# Reading an antibody interface with a DUF4926 domain-containing protein

The surface this antibody Fv covers on its target, a DUF4926 domain-containing protein, comprises strands rich in aliphatic side chains, a loop bearing prolines and an arginine, and a helical patch with an exposed glutamate.

Target: MTLELYQDVALICDLPEYNLRAGDIATLIDFVPHPRNGEEGCILEIFNAVGESLAVITVPRSKVEVLRSDEILSVRSLVKSS

Starting Fv: VH: QVQLQESGPGLVKPSETLSLTCTVSGFSVTDYKLHWVRQAPGKGLEWLGVINEEGKTEYNTPFTSRLTISVDTSKNQFSLKLSSVTAADTAVYYCARNDMFAEFHWGQGTLVTVSS VL: EIVLTQSPDFQSVTPKEKVTITCRASQSVGKILHWYQQKPDQSPKLLIKHATKLESGIPSRFSGSGSGTDFTLTINSLEAEDAATYYCQQDLLLLITFGQGTKLEIK

The predicted pose of the binder on its target:
Amino acid sequence: MTLELYQDVALICDLPEYNLRAGDIATLIDFVPHPRNGEEGCILEIFNAVGESLAVITVPRSKVEVLRSDEILSVRSLVKSS
Amino acid sequence: QVQLQESGPGLVKPSETLSLTCTVSGFSVTDYKLHWVRQAPGKGLEWLGVINEEGKTEYNTPFTSRLTISVDTSKNQFSLKLSSVTAADTAVYYCARNDMFAEFHWGQGTLVTVSS
Amino acid sequence: EIVLTQSPDFQSVTPKEKVTITCRASQSVGKILHWYQQKPDQSPKLLIKHATKLESGIPSRFSGSGSGTDFTLTINSLEAEDAATYYCQQDLLLLITFGQGTKLEIK
């Protein structure tokens, strides 16, 4: 399946710098070229469970994947590192 | 009270290595991305590089052969070494961190003059 | 490398006037563009993040707009304390660049 703008995507690995874990959901809001001709970047918006925007981050395309029809979402509490 | 404070010699001779330390408080150096930025007198801001929470570095292209950024977790410090300096490296040097949601917090800056 | 080009480099301005500063990126940065204010002998101060979001504690006369490659910082009714140098910055995938700066002086 192909990533499309404004769809939810899943992280495929932890992003400890953002207090995010594999399986967390973000909205794909833009694609950007890599500044040094590396892997294409994705701009993601992170929402909490009630739809409030928490952050806007950039990650390489390979750190996200499309959601599949055989997956079910679950809830985790955010853990603050500081 | 997040604080970052640069320290090091204010004067460095040409061809030597400029060495600075950023001492931080209110957070752990292992929890944030840590940056060095400089500003030559009367000039704009120039990003030097970053070290991430896992110790991996990215350097601005002109500095890749001369710059080393490192972390000392036992002292809660990170440092910059810039080798083979010239007068063009005279600048105010800032350390900075960005928080988990991309907000930068800057040190106060320290002037380093490269002069024979 | 993403080059950020600001315009103008310098502007002499009268209090209460509207001031507009532009920043053009050499490739799309989406909305990952930030604006800083720097006064002499001070660290840069974040004004606006992600193109349009006003930072807490920053007066509402500051606003930002744009996306992709073209961005604008607006000061709507300049105050004397706004005399400073302004920088745009992008931090896409941790690879930071700054614009060359725009210096505002009071007439």
């Amino acid at each position: 399946m192909t990533l499309e703008l404004y769809q939810d995507v899943a992280l495929i690995c932890d992003l400890p710098e953002y207090n995010l874990r594999a399986g967390d959901i973000a909205t794909l809001i833009d694609f950007v070229p890599h500044p040094r001709n590396g892997e294409e970047g994705c701009i993601l918006e992170i929402f909490n469970a009630v739809g409030e925007s928490l952050a806007v981050i950039t990650v390489p395309r390979s750190k996200v994947e499309v959601l599949r029809s055989d997956e079910i979402l679950s809830v985790r509490s955010l853990v603050k590192s500081s | 009270q997040v604080q970052l404070q640069e320290s090091g010699p204010g004067l460095v001779k040409p061809s030597e290595t400029l060495s600075l330390t950023c001492t931080v408080s209110g957070f752990s150096v292992t929890d944030y991305k840590l940056h060095w930025v400089r500003q030559a007198p009367g000039k704009g801001l120039e990003w030097l590089g970053v070290i991430n929470e896992e110790g991996k570095t990215e350097y601005n292209t002109p500095f890749t052969s001369r710059l080393t950024i490192s972390v000392d977790t036992s002292k809660n410090q990170f440092s910059l070494k810039l080798s083979s300096v010239t007068a063009a490296d005279t600048a105010v040097y800032y350390c900075a961190r960005n928080d988990m949601f991309a907000e930068f917090h800057w040190g106060q800056g320290t002037l380093v003059t490269v002069s024979s | 490398e993403i080059v950020l080009t600001q315009s103008p480099d310098f502007q002499s301005v009268t209090p209460k006037e509207k001031v507009t500063i532009t920043c053009r990126a050499s490739q799309s940065v989406g909305k990952i563009l930030h604006w800083y204010q720097q006064k002499p002998d001070q660290s840069p101060k974040l004004l606006i993040k992600h193109a349009t979001k006003l930072e807490s504690g920053i007066p509402s006369r500051f606003s930002g707009s744009g996306s992709g490659t073209d961005f604008t910082l607006t000061i709507n009714s300049l105050e004397a304390e706004d005399a400073a140098t302004y920088y745009c910055q992008q931090d896409l995938l941790l690879l930071i660049t700054f614009g060359q700066g725009t210096k505002l002086e009071i007439k």

All structures and binding effects here are computed, and none has been tested experimentally. Numbering runs sequentially along each chain. Binder residues are marked VH or VL, and unmarked residues belong to the target. Each trial is compared with the incumbent, the best design so far.

## The CDR3 loops and CDR-L1

What does VL p.Gly30Tyr/p.Leu95Met do to the starting design?

Predicted affinity decreases sharply. In the incumbent, VL Gly30 in CDR-L1 grazes Asp30, Val32 and Ile43, while VL Leu95 in CDR-L3 rests against Pro35 and Arg36. The variant cannot be placed reliably, so its contacts are unknown.

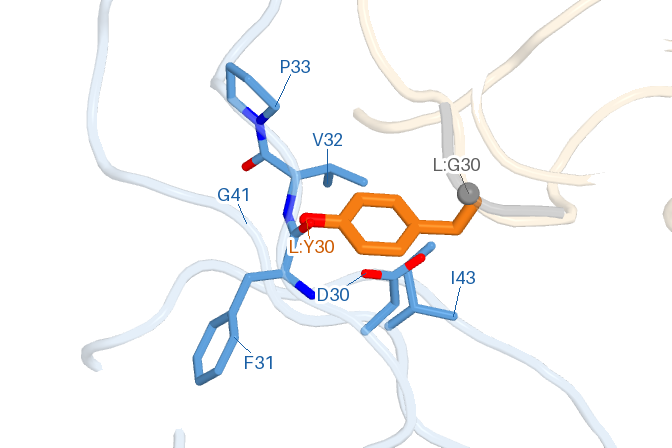
VL p.Gly30Tyr is overlaid on the incumbent's pose near target Asp30, Val32 and Ile43, with the old residue gray, the new orange and the target blue. Only one of the repeated predictions is pictured each time, with dashes for its possible hydrogen bonds; the discussion ignores those that don't recur across predictions.

How does VH p.Phe101Tyr/VL p.Leu95Gly fare?

The calculation strongly disfavors it. VH Phe101 in CDR-H3 lies against Leu54 and Ala55. Adding a hydroxyl beside that nonpolar patch could be costly, as could removing the VL leucine from Pro35 and Arg36, but no dependable pose emerges to distinguish these possibilities.

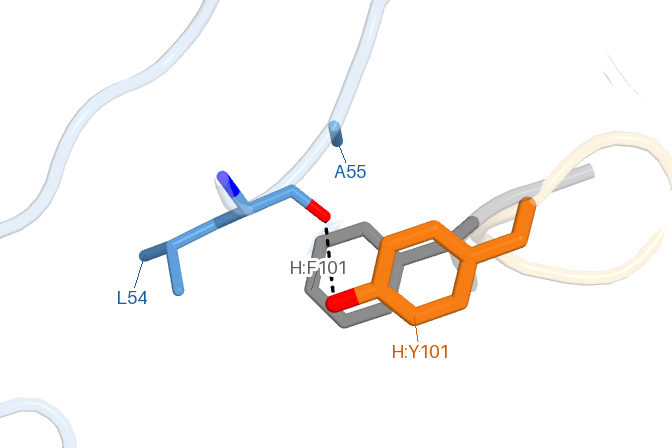
VH p.Phe101Tyr is shown with target Leu54 and Ala55.

What follows from VH p.Phe101Tyr/VL p.Gln27Leu/p.Ser28Gly/p.Leu92Met?

Computed binding goes down steeply. Leucine cannot reproduce the hydrogen bond from VL Gln27 to the Pro33 backbone. VL Ser28 and VL Leu92, both near Val32, also change, and with the variant's placement uncertain, the cause stays unresolved.

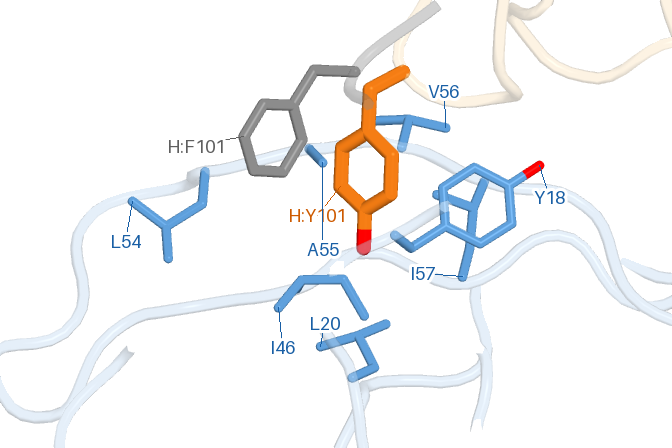
VH p.Phe101Tyr is overlaid on the incumbent's pose near target Tyr18, Leu54 and Ala55.

What is the effect of VL p.Leu92Ile in CDR-L3?

Predicted affinity increases greatly, and this variant becomes the incumbent. Leucine contacts Val32, whereas isoleucine reaches both Val32 and Pro35, so branching nearer the backbone appears to fit better. Elsewhere, VL Gln27 gains a hydrogen bond to the His34 backbone, VH Tyr32 gains one to Lys80, and VH Met100 meets Ala55.

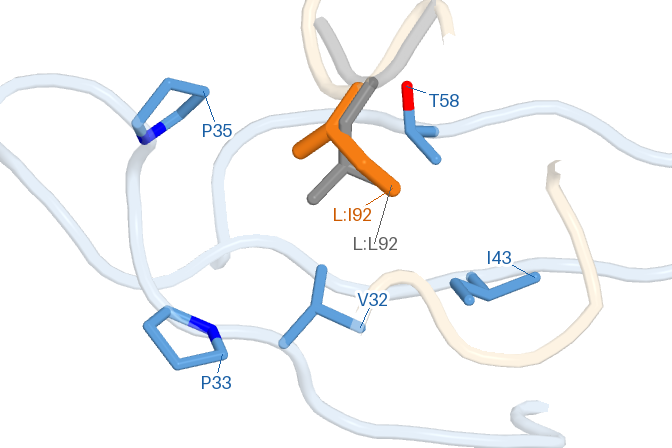
VL p.Leu92Ile is shown with target Val32, Pro33 and Pro35.

How does VH p.Asp99Ser/VL p.Leu93Trp compare?

It is predicted to be strongly deleterious. VL Leu93 nestles among His34, Thr58, Val59 and Pro60, with a backbone hydrogen bond to Thr58. Tryptophan additionally touches Pro35 and Gly41 but loses that bond, and VL Ile32 also leaves Thr58, suggesting that the bulk disturbs the fit. Neither residue at VH 99 makes a lasting contact.

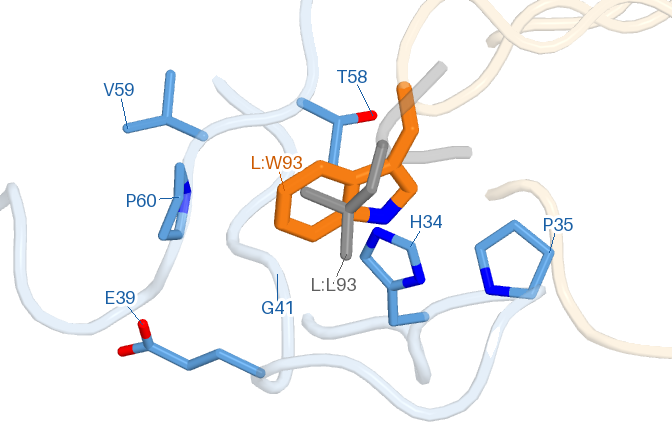
VL p.Leu93Trp is shown with target His34, Pro35, Thr58 and Pro60.

What does VL p.Gly30Tyr do alone?

It is expected to reduce affinity greatly. Where glycine hardly meets the target, tyrosine contacts Ile43 and hydrogen-bonds to Asp30. The pose shifts, however, and hydrogen bonds from VL Gln27 to Pro33 and VH Tyr32 to Lys80 disappear. Accommodating the ring probably costs more than it returns.

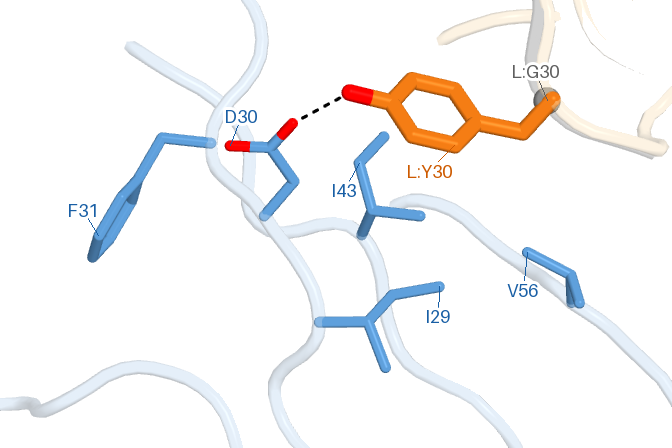
VL p.Gly30Tyr is shown near target Asp30 and Ile43, with the incumbent overlaid on the new pose.

## VH and the helical patch

What happens with VH p.Lys33Leu/p.Glu53Asn, in CDR-H1 and CDR-H2?

Computed binding goes up, and both mutations are carried forward. VH Lys33, salt-bridged to Glu17 at the start, only brushes it in the incumbent, whereas leucine settles against it. VH Asn53 contacts Pro16 in place of Glu17, and VL Lys31 gains a salt bridge with Glu45. Removing a negative charge beside Glu17 may help, though neither mutation is tested alone.

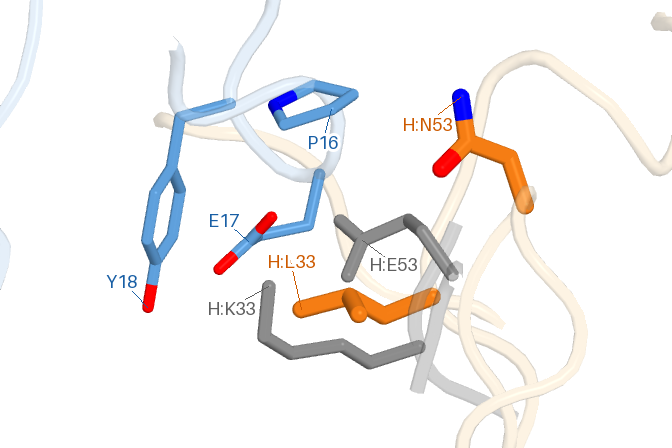
VH p.Lys33Leu/p.Glu53Asn is shown with target Pro16, Glu17 and Tyr18.

Where does VH p.Asn53Ser/p.Asp99Gly/p.Phe101Thr/VL p.Ile96Tyr stand?

The calculation favors it, making it the incumbent. VH Ser53 keeps the Pro16 contact and hydrogen-bonds to Glu17, a natural pairing of hydroxyl and carboxylate. VH Thr101 gives up Leu54, which VH Met100 takes over, and VL Glu1 gains a salt bridge with Arg36. VH Gly99 only skims the helix, while VL 96 stays off the target. Credit belongs to the set.

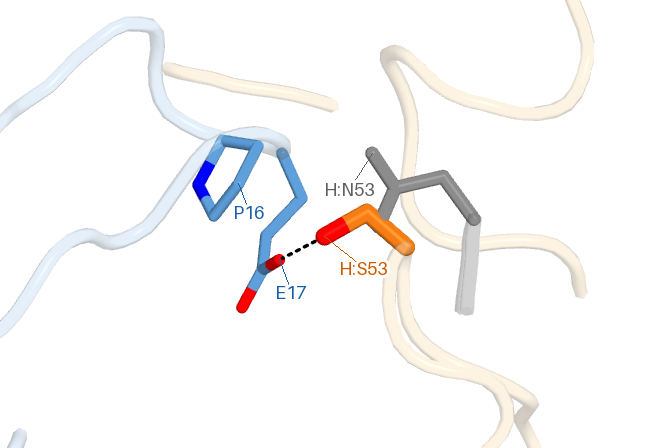
VH p.Asn53Ser is shown with target Pro16 and Glu17.

## The rim and the strands

What comes of VH p.Glu58Leu in CDR-H2?

It is predicted to be neutral, so the incumbent stays. The glutamate, initially salt-bridged to Arg36, now scarcely reaches it, and leucine makes no persistent contact. There seems little here to lose.

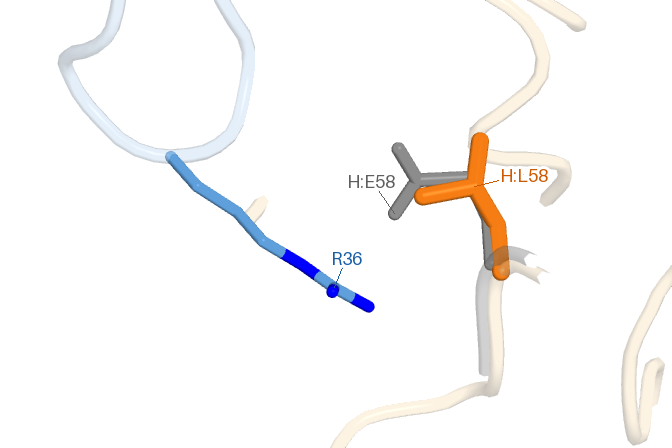
VH p.Glu58Leu is shown with target Arg36.

How does VH p.Tyr32Lys/VL p.Ile32Ala, in the CDR1 loops, affect the design?

Predicted affinity decreases. VL Ile32 covers Ile43 and Thr58, which alanine fails to reach, and the salt bridge from VL Glu1 to Arg36 also goes. Either residue at VH 32 merely grazes Glu17, so lost strand packing is the likelier cause.

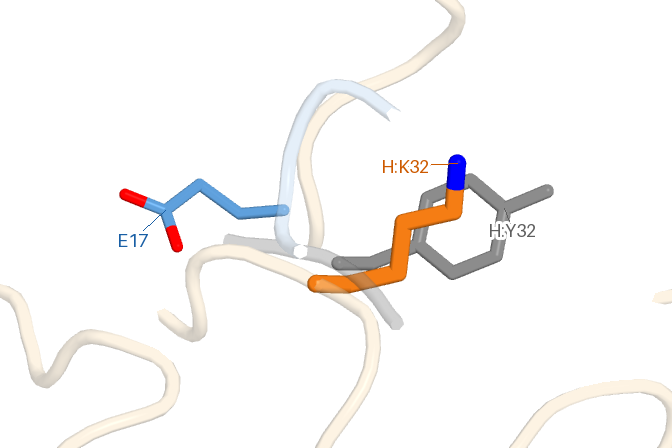
VH p.Tyr32Lys is shown with target Glu17.

What about VH p.Met100Thr/VL p.Ile32Trp/p.Lys53Thr/p.Ile92Leu?

Computed binding goes down sharply. VH 100 trades Leu20, Leu54 and Ala55 for Tyr18, and VL 32 trades Thr58 for Val56. VL 53 in CDR-L2 loses its salt bridge with Glu45, and VL 92 loses Pro35. That last mutation reverses an earlier large gain and probably contributes, though all four could matter.

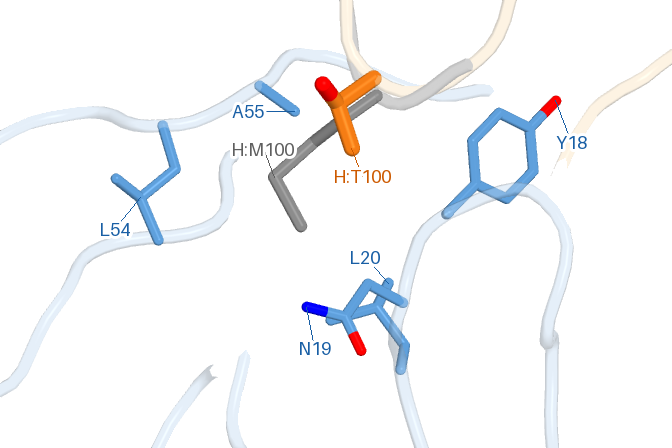
VH p.Met100Thr is shown with target Tyr18, Leu20, Leu54 and Ala55.

## Around Glu17 and Tyr18

What does VH p.Tyr32His/VL p.Leu94Ile bring?

Predicted affinity is essentially unchanged, and the pair is not kept. Before and after, VH 32 only brushes Glu17 and VL 94 only brushes Tyr18. Such glancing positions appear to tolerate similar side chains.

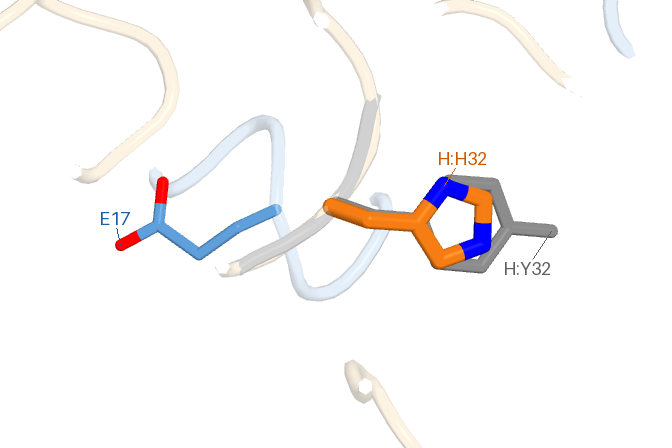
VH p.Tyr32His is shown with target Glu17.

How is VH p.Thr30Lys/p.Thr101Ser judged?

The calculation has no clear preference, and the incumbent remains. VH Thr30 in CDR-H1 has only a faint contact with Pro16 to lose, and neither small residue at VH 101 engages the target.

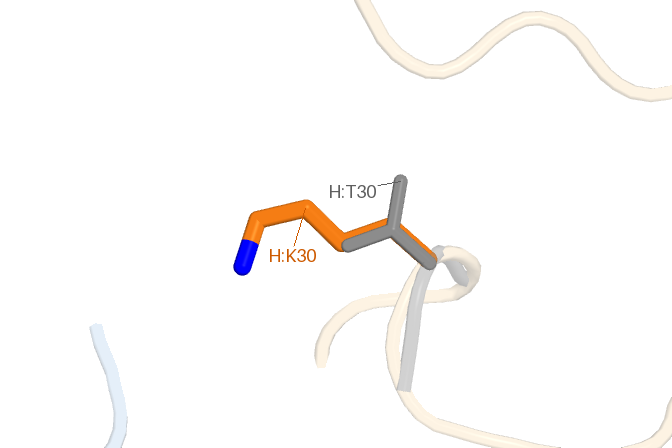
VH p.Thr30Lys is shown with no target residue close enough to draw.

What results from VH p.Leu33Arg/p.Asn52Phe/p.Gly99Asp/VL p.Leu95Asp?

The combination is expected to reduce affinity. VH Arg33 keeps Tyr18 but leaves Glu17, which VH Phe52 now contacts, and VH Asp99 holds no partner. VH Glu54 ends up near the like-charged Glu17. VL Asp95 forms a salt bridge with Arg36 as VL Glu1 loses its own. Repulsion and lost leucine packing may outweigh the new contacts.

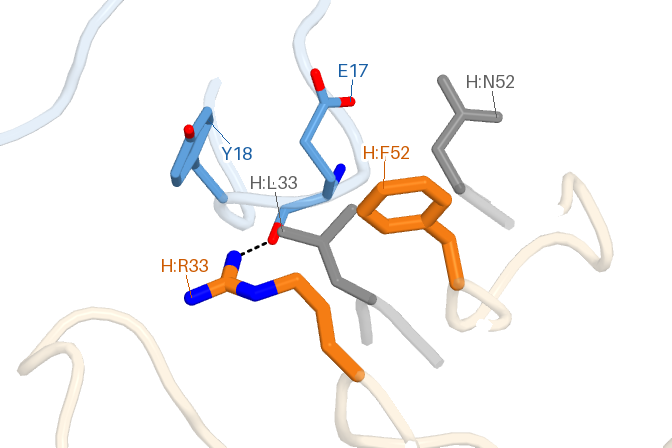
VH p.Leu33Arg/p.Asn52Phe is shown with target Glu17 and Tyr18.

What effect has VH p.Gly55Glu in CDR-H2?

Computed binding holds about level, and glycine is retained. Neither residue steadily touches the target, so the added charge presumably faces solvent.

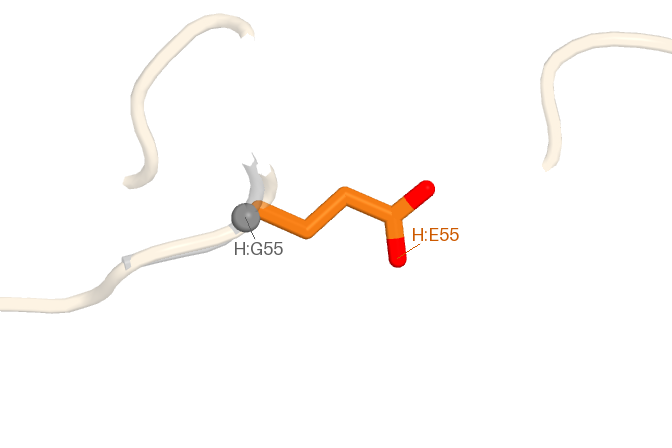
VH p.Gly55Glu is shown with no target residue within drawing range.

How does VH p.Leu33His/p.Ser53Tyr/p.Met100Trp/VL p.Asp91Gly perform?

It is strongly disfavored by the calculation. VH His33 loses Tyr18, VH Tyr53 loses the hydrogen bond to Glu17, and VH Trp100 meets Tyr18 and Asn19 instead of Leu20, Leu54 and Ala55. VL 91 skims Thr58 either way. Rigid rings may fit these VH sites poorly, but their separate effects are unknown.

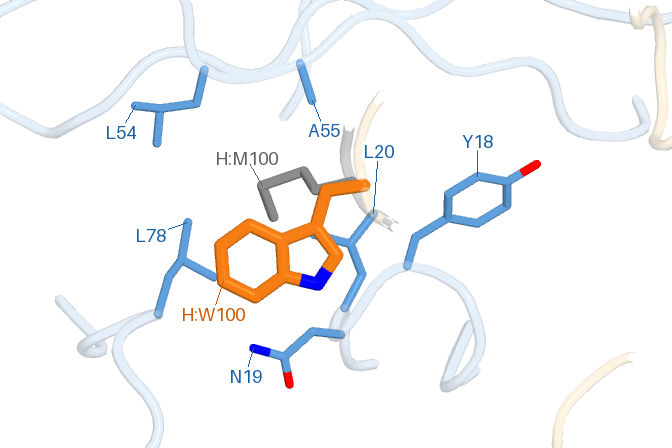
VH p.Met100Trp is shown with target Tyr18, Asn19, Leu20, Leu54 and Ala55.

## The whole interface

The best design carries VH p.Lys33Leu/p.Glu53Ser/p.Asp99Gly/p.Phe101Thr/VL p.Leu92Ile/p.Ile96Tyr. Its interface is modeled with confidence, and its predicted affinity is far above that of the starting Fv.

Its sequence: VH: QVQLQESGPGLVKPSETLSLTCTVSGFSVTDYLLHWVRQAPGKGLEWLGVINSEGKTEYNTPFTSRLTISVDTSKNQFSLKLSSVTAADTAVYYCARNGMTAEFHWGQGTLVTVSS VL: EIVLTQSPDFQSVTPKEKVTITCRASQSVGKILHWYQQKPDQSPKLLIKHATKLESGIPSRFSGSGSGTDFTLTINSLEAEDAATYYCQQDILLLYTFGQGTKLEIK

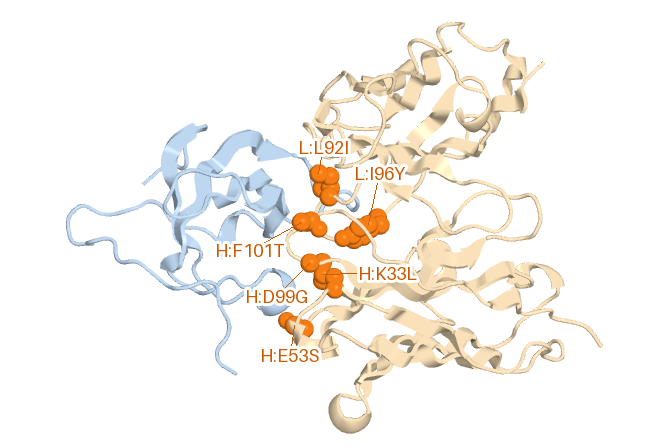
The final complex shows the target in pale blue and the binder in pale orange, with side chains that differ from the start as orange spheres.

Against the target's strands and proline-bearing loop, the predictions favor medium-sized aliphatic side chains. Isoleucine at VL 92, spanning Val32 and Pro35, is the only gain traced to a single mutation. Combined trials also support VL Leu93 with its backbone bond to Thr58, VL Leu95 on Pro35 and Arg36, VL Ile32 on Ile43 and Thr58, and flexible VH Met100 on Leu20, Leu54 and Ala55.

At the helix, the favored designs are uncharged at two positions: leucine at VH 33 and a small hydrogen-bonding serine at VH 53. The best model also pairs VL Gln27 with the loop backbone, VL Glu1 with Arg36, VL Lys53 with Glu45 and VH Asp31 with Lys80.

The predictions argue against tyrosine in place of VL Gly30 and, less directly, against tryptophan at VL 32, VL 93 or VH 100, trimming VL 32 or VL 95, and negative charge near Glu17. The mutations tried at peripheral VH 30, VH 55, VH 58 and VL 94 make little computed difference.